Side-chain swaps in a nanobody against a lysozyme inhibitor

The target is the membrane-bound inhibitor of C-type lysozyme from Paracoccus tibetensis.

Target sequence: MMRALLLSALLAGPAAAEPLAVTFLCEREVRVPVVFTDELAVAWIEDGLRVMPQAISASGARYREAGAGYQLWTKGESATISHGPEDADAVLLSECTAAR

Starting nanobody, numbered sequentially along the chain: QVQLVETGGGLVQTGGSLRLSCKASGRTSSIASVGWFRQAPGKERDFVAKIYWVNDRTTYADSVKGRFTISRDNASNMVYLLMNNLKPEDTAVYYCAAQESLTTRVSIPSEYDYWGQGTQVTVSS

A model of the two together, with the target as the first chain:
Amino acid sequence: MMRALLLSALLAGPAAAEPLAVTFLCEREVRVPVVFTDELAVAWIEDGLRVMPQAISASGARYREAGAGYQLWTKGESATISHGPEDADAVLLSECTAAR
Amino acid sequence: QVQLVETGGGLVQTGGSLRLSCKASGRTSSIASVGWFRQAPGKERDFVAKIYWVNDRTTYADSVKGRFTISRDNASNMVYLLMNNLKPEDTAVYYCAAQESLTTRVSIPSEYDYWGQGTQVTVSS
Repeated sequence: MMRALLLSALLAGPAAAEPLAVTFLCEREVRVPVVFTDELAVAWIEDGLRVMPQAISASGARYREAGAGYQLWTKGESATISHGPEDADAVLLSECTAAR
Repeated sequence: QVQLVETGGGLVQTGGSLRLSCKASGRTSSIASVGWFRQAPGKERDFVAKIYWVNDRTTYADSVKGRFTISRDNASNMVYLLMNNLKPEDTAVYYCAAQESLTTRVSIPSEYDYWGQGTQVTVSS
């Protein structure tokens, strides 16, 4: 009498990190809503949803699109938003501060 | 450079309470979050709780949810860990740690930029 062996190999994935929502208030009263996950920042910038994976940073946290795309750089409660090639991007919004 | 100093550790009986404090000083404008870790003898540093500077959102390790509360005082750069219903398995050196990076990852000690020297918590039976 052969028992059917139920394959119980459950993939124990990591527990999903709780997303963090932050709205940055920037110069010219611009509001930038951002959702952070473990490896991404997703933000509404210049009429588009920008998905920015975390990149290496010497200071703070840097999230950027590949190529000549958008970047969100945060340190403490402050942020800067820029656009362009990684080594030559231009600041679009400075003086961004997390709103409570 | 940020400096962190923990206080408030000690000996307490099972079921008791303690409040730990962490004072941040130096360039505190660079802090995005503060967390508490603990290390029992012969074990790795384990995540306990984290508070985000940006919006006071909190998150906890499953083992302490409902018993521990992390909070902060915006004006004084103090972070607190209120520990209720303490158990012998809570015995450890407790560390506060700060991140400059805004990230939702909590449990990796190498991602914290600044560390206190720790305070001993001992929970007797």

Every structure and outcome here is a computed prediction, and none comes from an experiment.

1. Q: In CDR3, the binder's Arg105 lies against target Asp38 and hydrogen-bonds to its backbone and to target Gln54. What does Arg105Ser do? A: Predicted binding is weaker than for the starting design. Serine makes no lasting contact, probably because it is too short. Elsewhere, binder Trp53 leaves target Glu77, binder Asp56 loses its salt bridge to target Arg100, and binder Thr104 loses its bond to the target's Thr37 backbone.

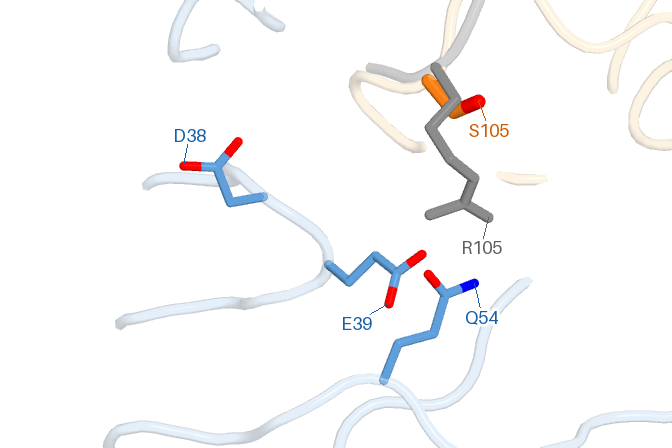
Arg105Ser near target Asp38, Glu39 and Gln54, with the old side chain gray, the new one orange and target residues blue. The close-ups each come from a single predicted structure, whose polar contacts are dashed; a bond that most other predictions lack is treated as absent in the text.

2. Q: Thr103, also in CDR3, only grazes target Asp38, Gln54 and Tyr63. How does Thr103Met fare? A: The modelled interaction gets much weaker. Methionine makes only glancing contacts, while binder Asn55 and Ser101 lose hydrogen bonds to the target backbone, though Ser101 now rests on target Gly60. The longer side chain may disturb the loop.

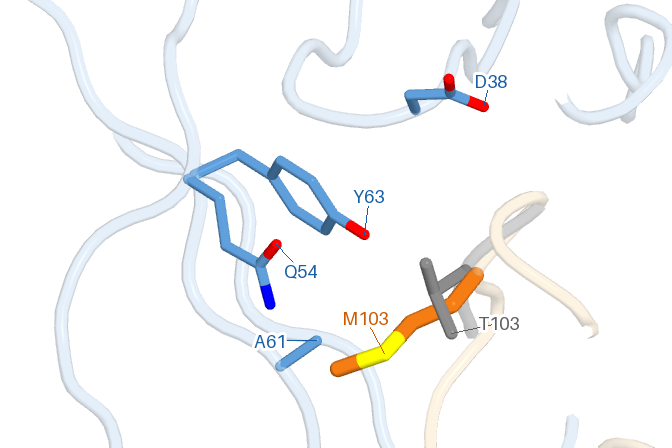
Thr103Met with target Asp38, Gln54, Ala61 and Tyr63.

3. Q: The binder's Leu102, in CDR3, nestles against target Leu20 and Phe36, and its backbone hydrogen-bonds to target Tyr63. What happens with Leu102Ser? A: This swap is expected to hurt badly, and the candidate has no reliable binding pose. Leucine probably anchors the loop in a hydrophobic patch that a small, polar serine cannot fill.

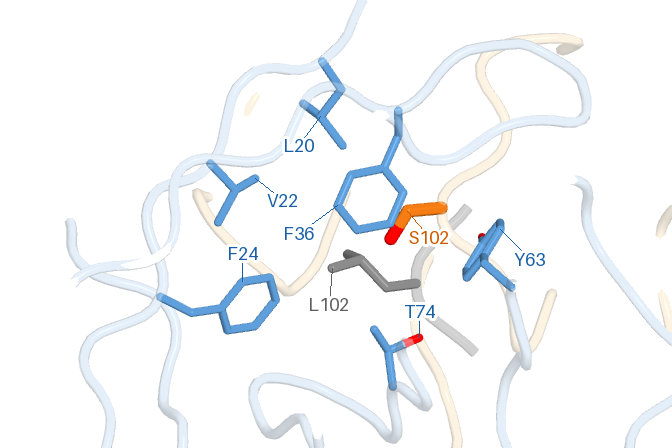
Leu102Ser among target Leu20, Val22, Phe24, Phe36, Tyr63 and Thr74.

4. Q: What about Thr103Ile, which keeps the branched shape of the binder's lightly touching threonine? A: Predicted binding is far weaker. Isoleucine merely brushes target Gln54, and binder Arg105 loses its hydrogen bond to that residue, although binder Val54 and Leu102 gain packing. Both replacements at 103 are larger and lack the hydroxyl, so either size or polarity could be responsible.

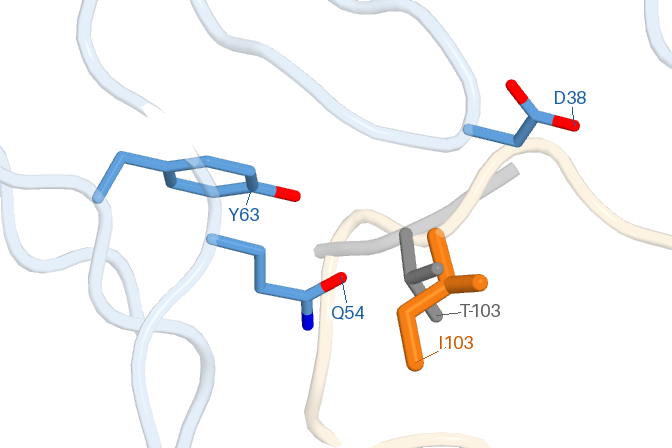
Thr103Ile beside target Asp38, Gln54 and Tyr63.

5. Q: In CDR2, Trp53 leans on target Glu77 and hydrogen-bonds through its backbone to target Arg100. What is the effect of Trp53Gly? A: The modelled interaction gets weaker. The backbone bond survives, but the ring's packing is gone, as is binder Asn55's bond to target Ala21. New hydrogen bonds from binder Val54 and Arg57 apparently cannot make up for that.

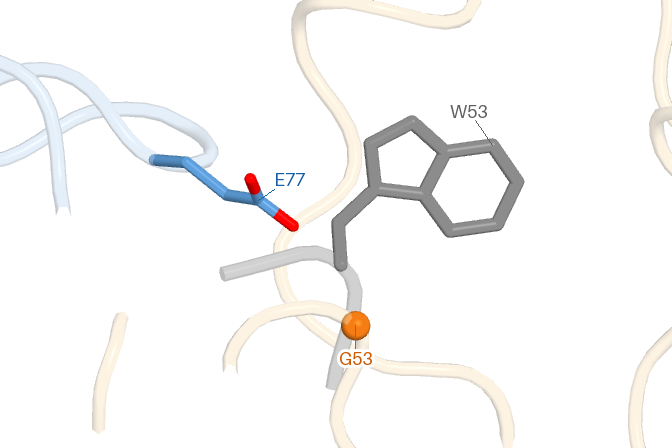
Trp53Gly next to target Glu77.

6. Q: The binder's Val54, in CDR2, sits against target Glu77 and Ala98. How does the slightly larger side chain of Val54Ile behave? A: It is expected to hurt. Isoleucine keeps both contacts and reaches target Val22, but binder Trp53 comes off Glu77 and binder Asn55 loses its bond to target Ala21. The extra bulk seems to displace its neighbors.

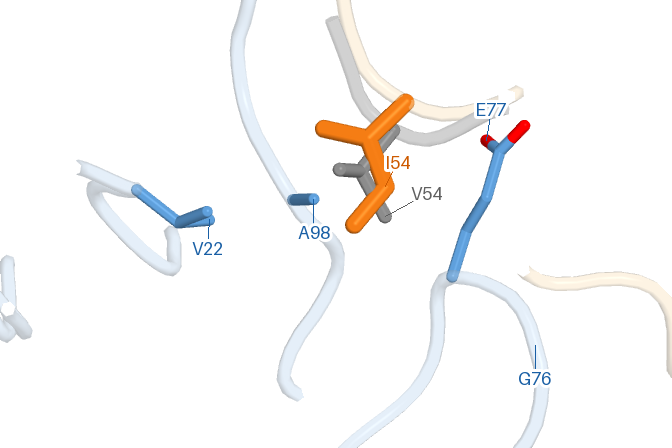
Val54Ile with target Val22, Gly76, Glu77 and Ala98.

7. Q: The binder's Glu100, in CDR3, forms a backbone-to-backbone hydrogen bond with target Gly76. What does Glu100His change? A: Predicted binding becomes much weaker. Histidine keeps that bond and adds packing against target Lys75, so the contacts do not explain the drop. Losing a negative charge near the lysine is one possibility.

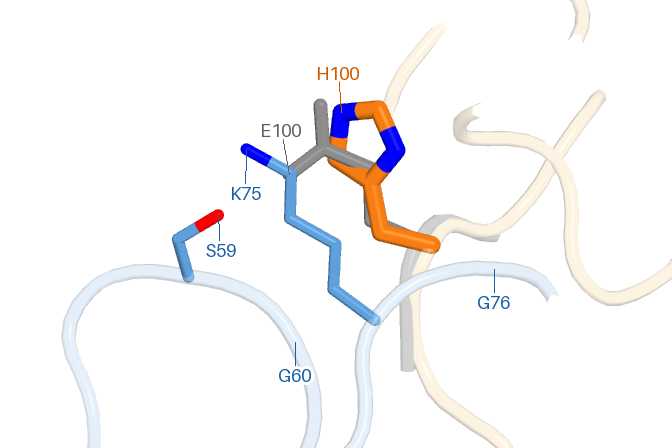
Glu100His near target Ser59, Gly60, Lys75 and Gly76.

8. Q: Back at binder Leu102, which rests on target Leu20 and Phe36, what comes of Leu102Thr? A: The modelled interaction is far weaker, with no trustworthy pose. Threonine offers a methyl group that serine lacks, but both are short and polar. The patch appears to need leucine's reach and hydrophobic surface.

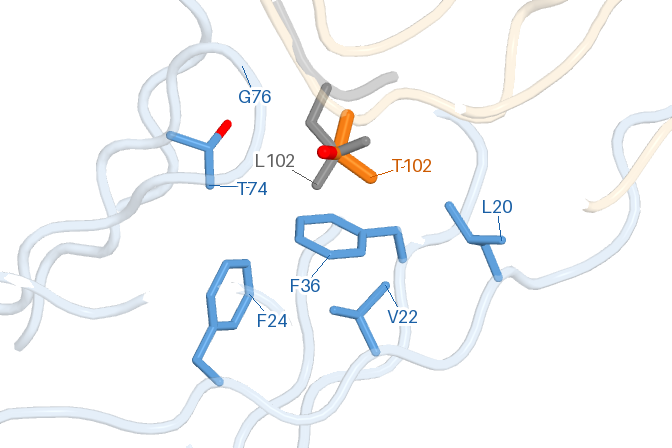
Leu102Thr among target Leu20, Val22, Phe24, Phe36, Thr74 and Gly76.

9. Q: Arg57, in CDR2, lies along target Leu20. How does Arg57Lys compare? A: Predicted binding is about the same, and arginine stays. Lysine still covers Leu20 and adds a hydrogen bond to the backbone of target Pro19, while binder Val54 reaches target Val22. Either long, positive side chain seems able to do this job.

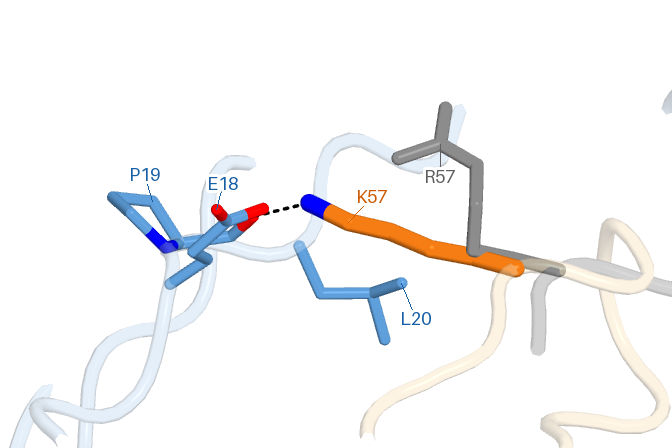
Arg57Lys beside target Glu18, Pro19 and Leu20.

10. Q: In CDR1, Ser30 bonds backbone to backbone with target Gly76. What does Ser30Thr do? A: The modelled interaction hardly changes, so the starting sequence remains the best design so far. Threonine keeps the bond and adds contact with target Lys75. The main chain probably does the useful work here.

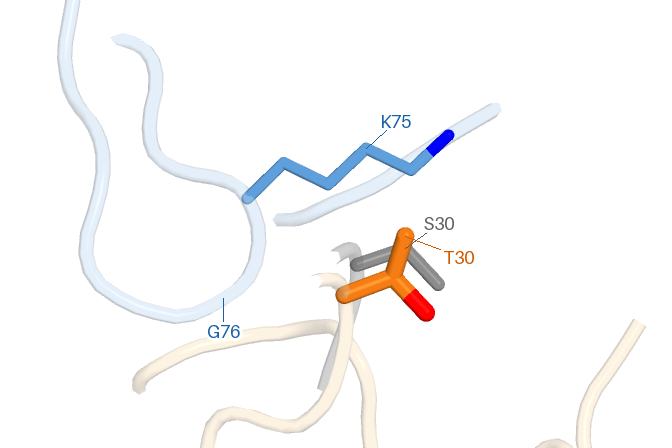
Ser30Thr near target Lys75 and Gly76.

11. Q: What if Arg105Tyr puts an aromatic ring where the binder's arginine meets target Asp38 and Gln54? A: A large loss of binding is predicted, and no dependable pose emerges. Together with the serine result, this suggests that size alone is not enough. Arginine's flexible reach and positive charge probably suit this acidic stretch.

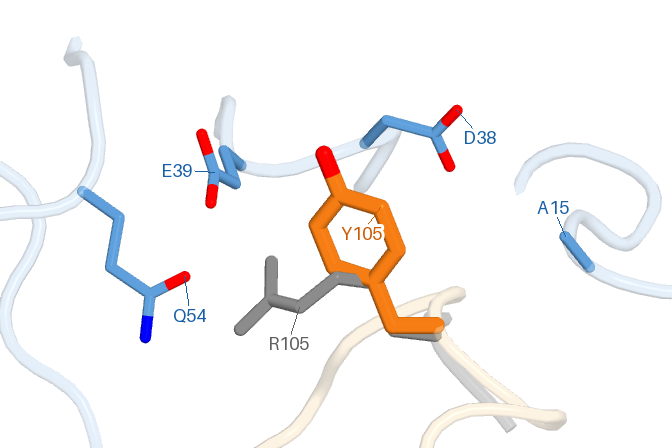
Arg105Tyr with target Ala15, Asp38, Glu39 and Gln54.

12. Q: Ser101, in CDR3, hydrogen-bonds to the backbone of target Gly60 and touches target Ala61. What follows from Ser101Gly? A: Predicted binding is stronger, making this the best design so far. Glycine itself hardly touches the target, but binder Glu100 gains a hydrogen bond to target Ser59, and the backbone of binder Leu102 gains one to target Thr74. Glycine may let the loop settle more favorably. That apparently outweighs lost polar contacts from binder Asn55, Asp56 and Thr104.

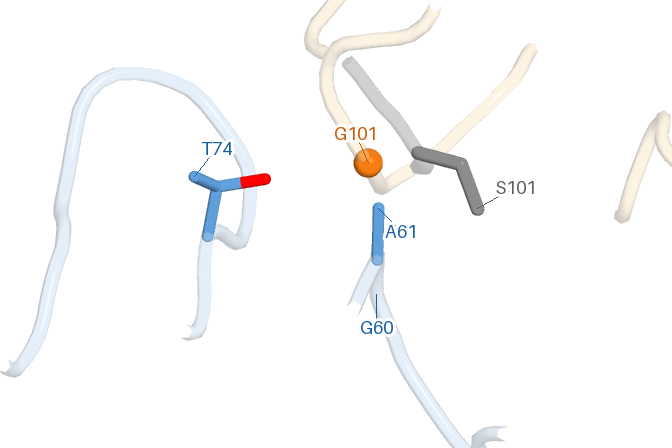
Ser101Gly with target Gly60, Ala61 and Thr74.

13. Q: With Gly101 carried forward, what does Ser107Thr do at a CDR3 position that has no consistent target contact? A: It is expected to make little difference and is not kept. Threonine also stays clear of the target, which likely explains the tolerance. A salt bridge between binder Glu100 and target Lys75, present in the Gly101 design, disappears without evident cost.

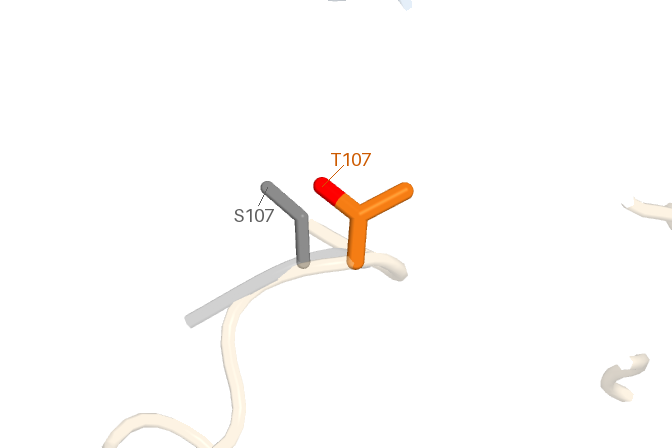
Ser107Thr, with no target residue close enough to draw.

14. Q: Asn55, in CDR2, now only skims target Leu20 and Ala21. How does Asn55Asp turn out? A: The modelled interaction gets weaker. Aspartate brushes target Leu20 and Arg100 without forming a salt bridge. Binder Val54 slips off target Glu77, and binder Glu100 loses its bridge to target Lys75. The added charge may sit poorly near the acidic Glu77.

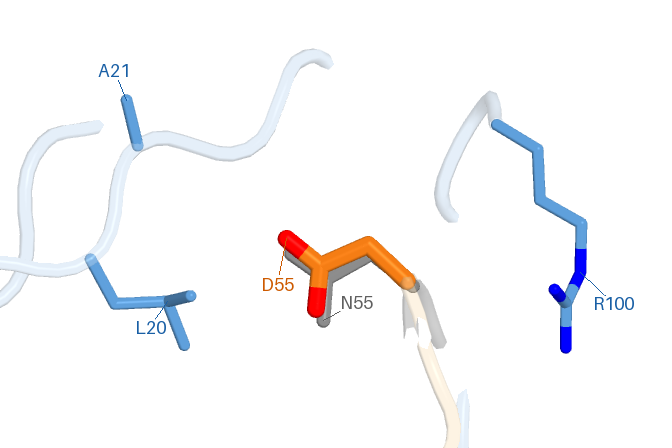
Asn55Asp near target Leu20, Ala21 and Arg100.

15. Q: The ring of Tyr52, in CDR2, rests on target Leu20. What is the result of Tyr52Lys? A: Predicted binding is much weaker, and the candidate cannot be placed with confidence. A flexible, charged lysine is probably a poor substitute for a broad ring against this hydrophobic residue.

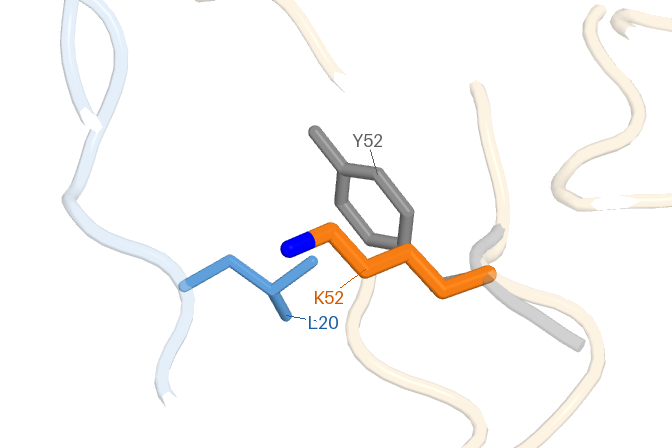
Tyr52Lys near target Leu20, with the variant laid onto the earlier design's pose.

16. Q: Thr104, in CDR3, contacts target Phe36 and hydrogen-bonds to the backbone of target Asp38. What does removing a methyl group with Thr104Ser do? A: The swap is expected to help, and it joins Gly101 in the best design so far. Serine keeps both contacts, binder Leu102 gains packing on target Phe24, and binder Arg105 bonds to the Asp38 backbone. The smaller residue may let the loop seat more closely, although binder Glu100 gives up its bonds to target Ser59 and Lys75.

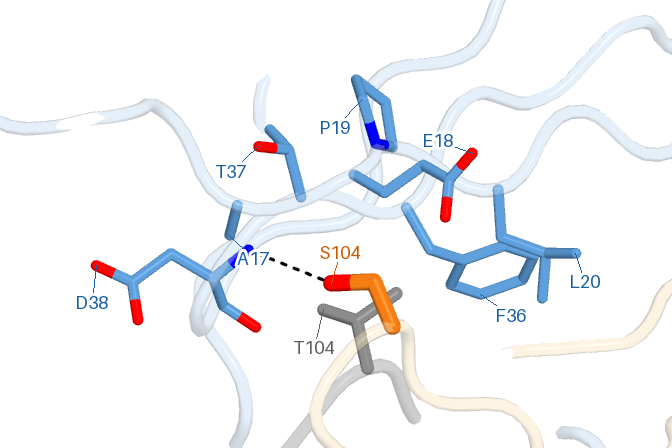
Thr104Ser with target residues including Leu20, Phe36, Thr37 and Asp38.

17. Q: With Gly101 and Ser104 in place, binder Arg105 engages target Asp38 and Gln54. What does Arg105Ser do in this setting? A: The modelled interaction gets far weaker. Serine only grazes target Ala16, and binder Trp53 again leaves target Glu77. The adjusted loop still seems to depend on arginine's reach.

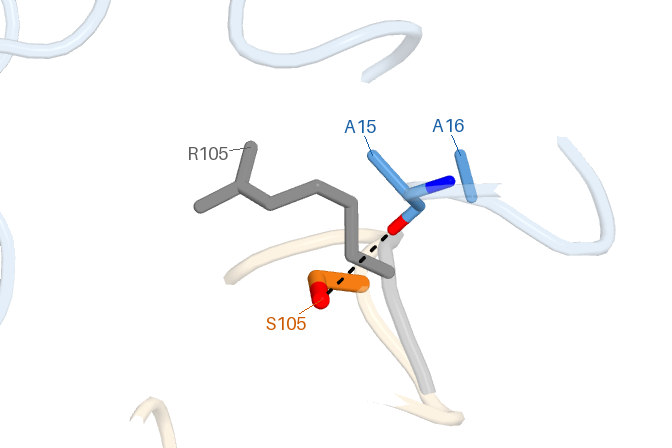
Arg105Ser near target Ala15 and Ala16, with the old binder laid onto the new pose.

The best design overall carries Ser101Gly and Thr104Ser. Its interface is modelled with confidence, and its predicted binding is far stronger than the starting nanobody's.

Final sequence: QVQLVETGGGLVQTGGSLRLSCKASGRTSSIASVGWFRQAPGKERDFVAKIYWVNDRTTYADSVKGRFTISRDNASNMVYLLMNNLKPEDTAVYYCAAQEGLTSRVSIPSEYDYWGQGTQVTVSS

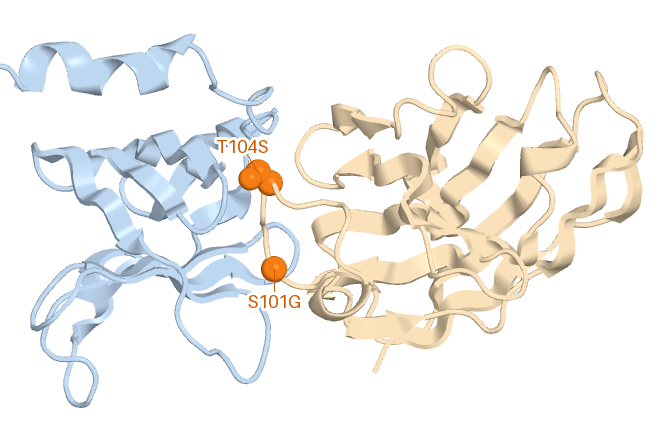
The final complex, with the target pale blue, the binder pale orange and side chains that differ from the start as orange spheres.

So what does this target want from a binder? In CDR3, the predictions favor a hydrophobic leucine at 102 against target Phe24, Phe36 and Thr74, and arginine at 105 for target Asp38 and Gln54. Around them, small residues do best: glycine at 101, threonine at 103 and serine at 104. Binder Glu100 is preferred beside target Lys75, and both it and binder Ser30 make backbone bonds to target Gly76.

In CDR2, the predictions favor Tyr52 on target Leu20, Trp53 and a compact Val54 on target Glu77, and arginine or lysine at 57. They argue against short polar residues at binder position 102, serine or tyrosine at 105, larger hydrophobic residues at 103 or 54, histidine at 100, lysine at 52, glycine at 53 and aspartate at 55. An added contact is no guarantee of stronger predicted binding, and both favored swaps make a side chain smaller.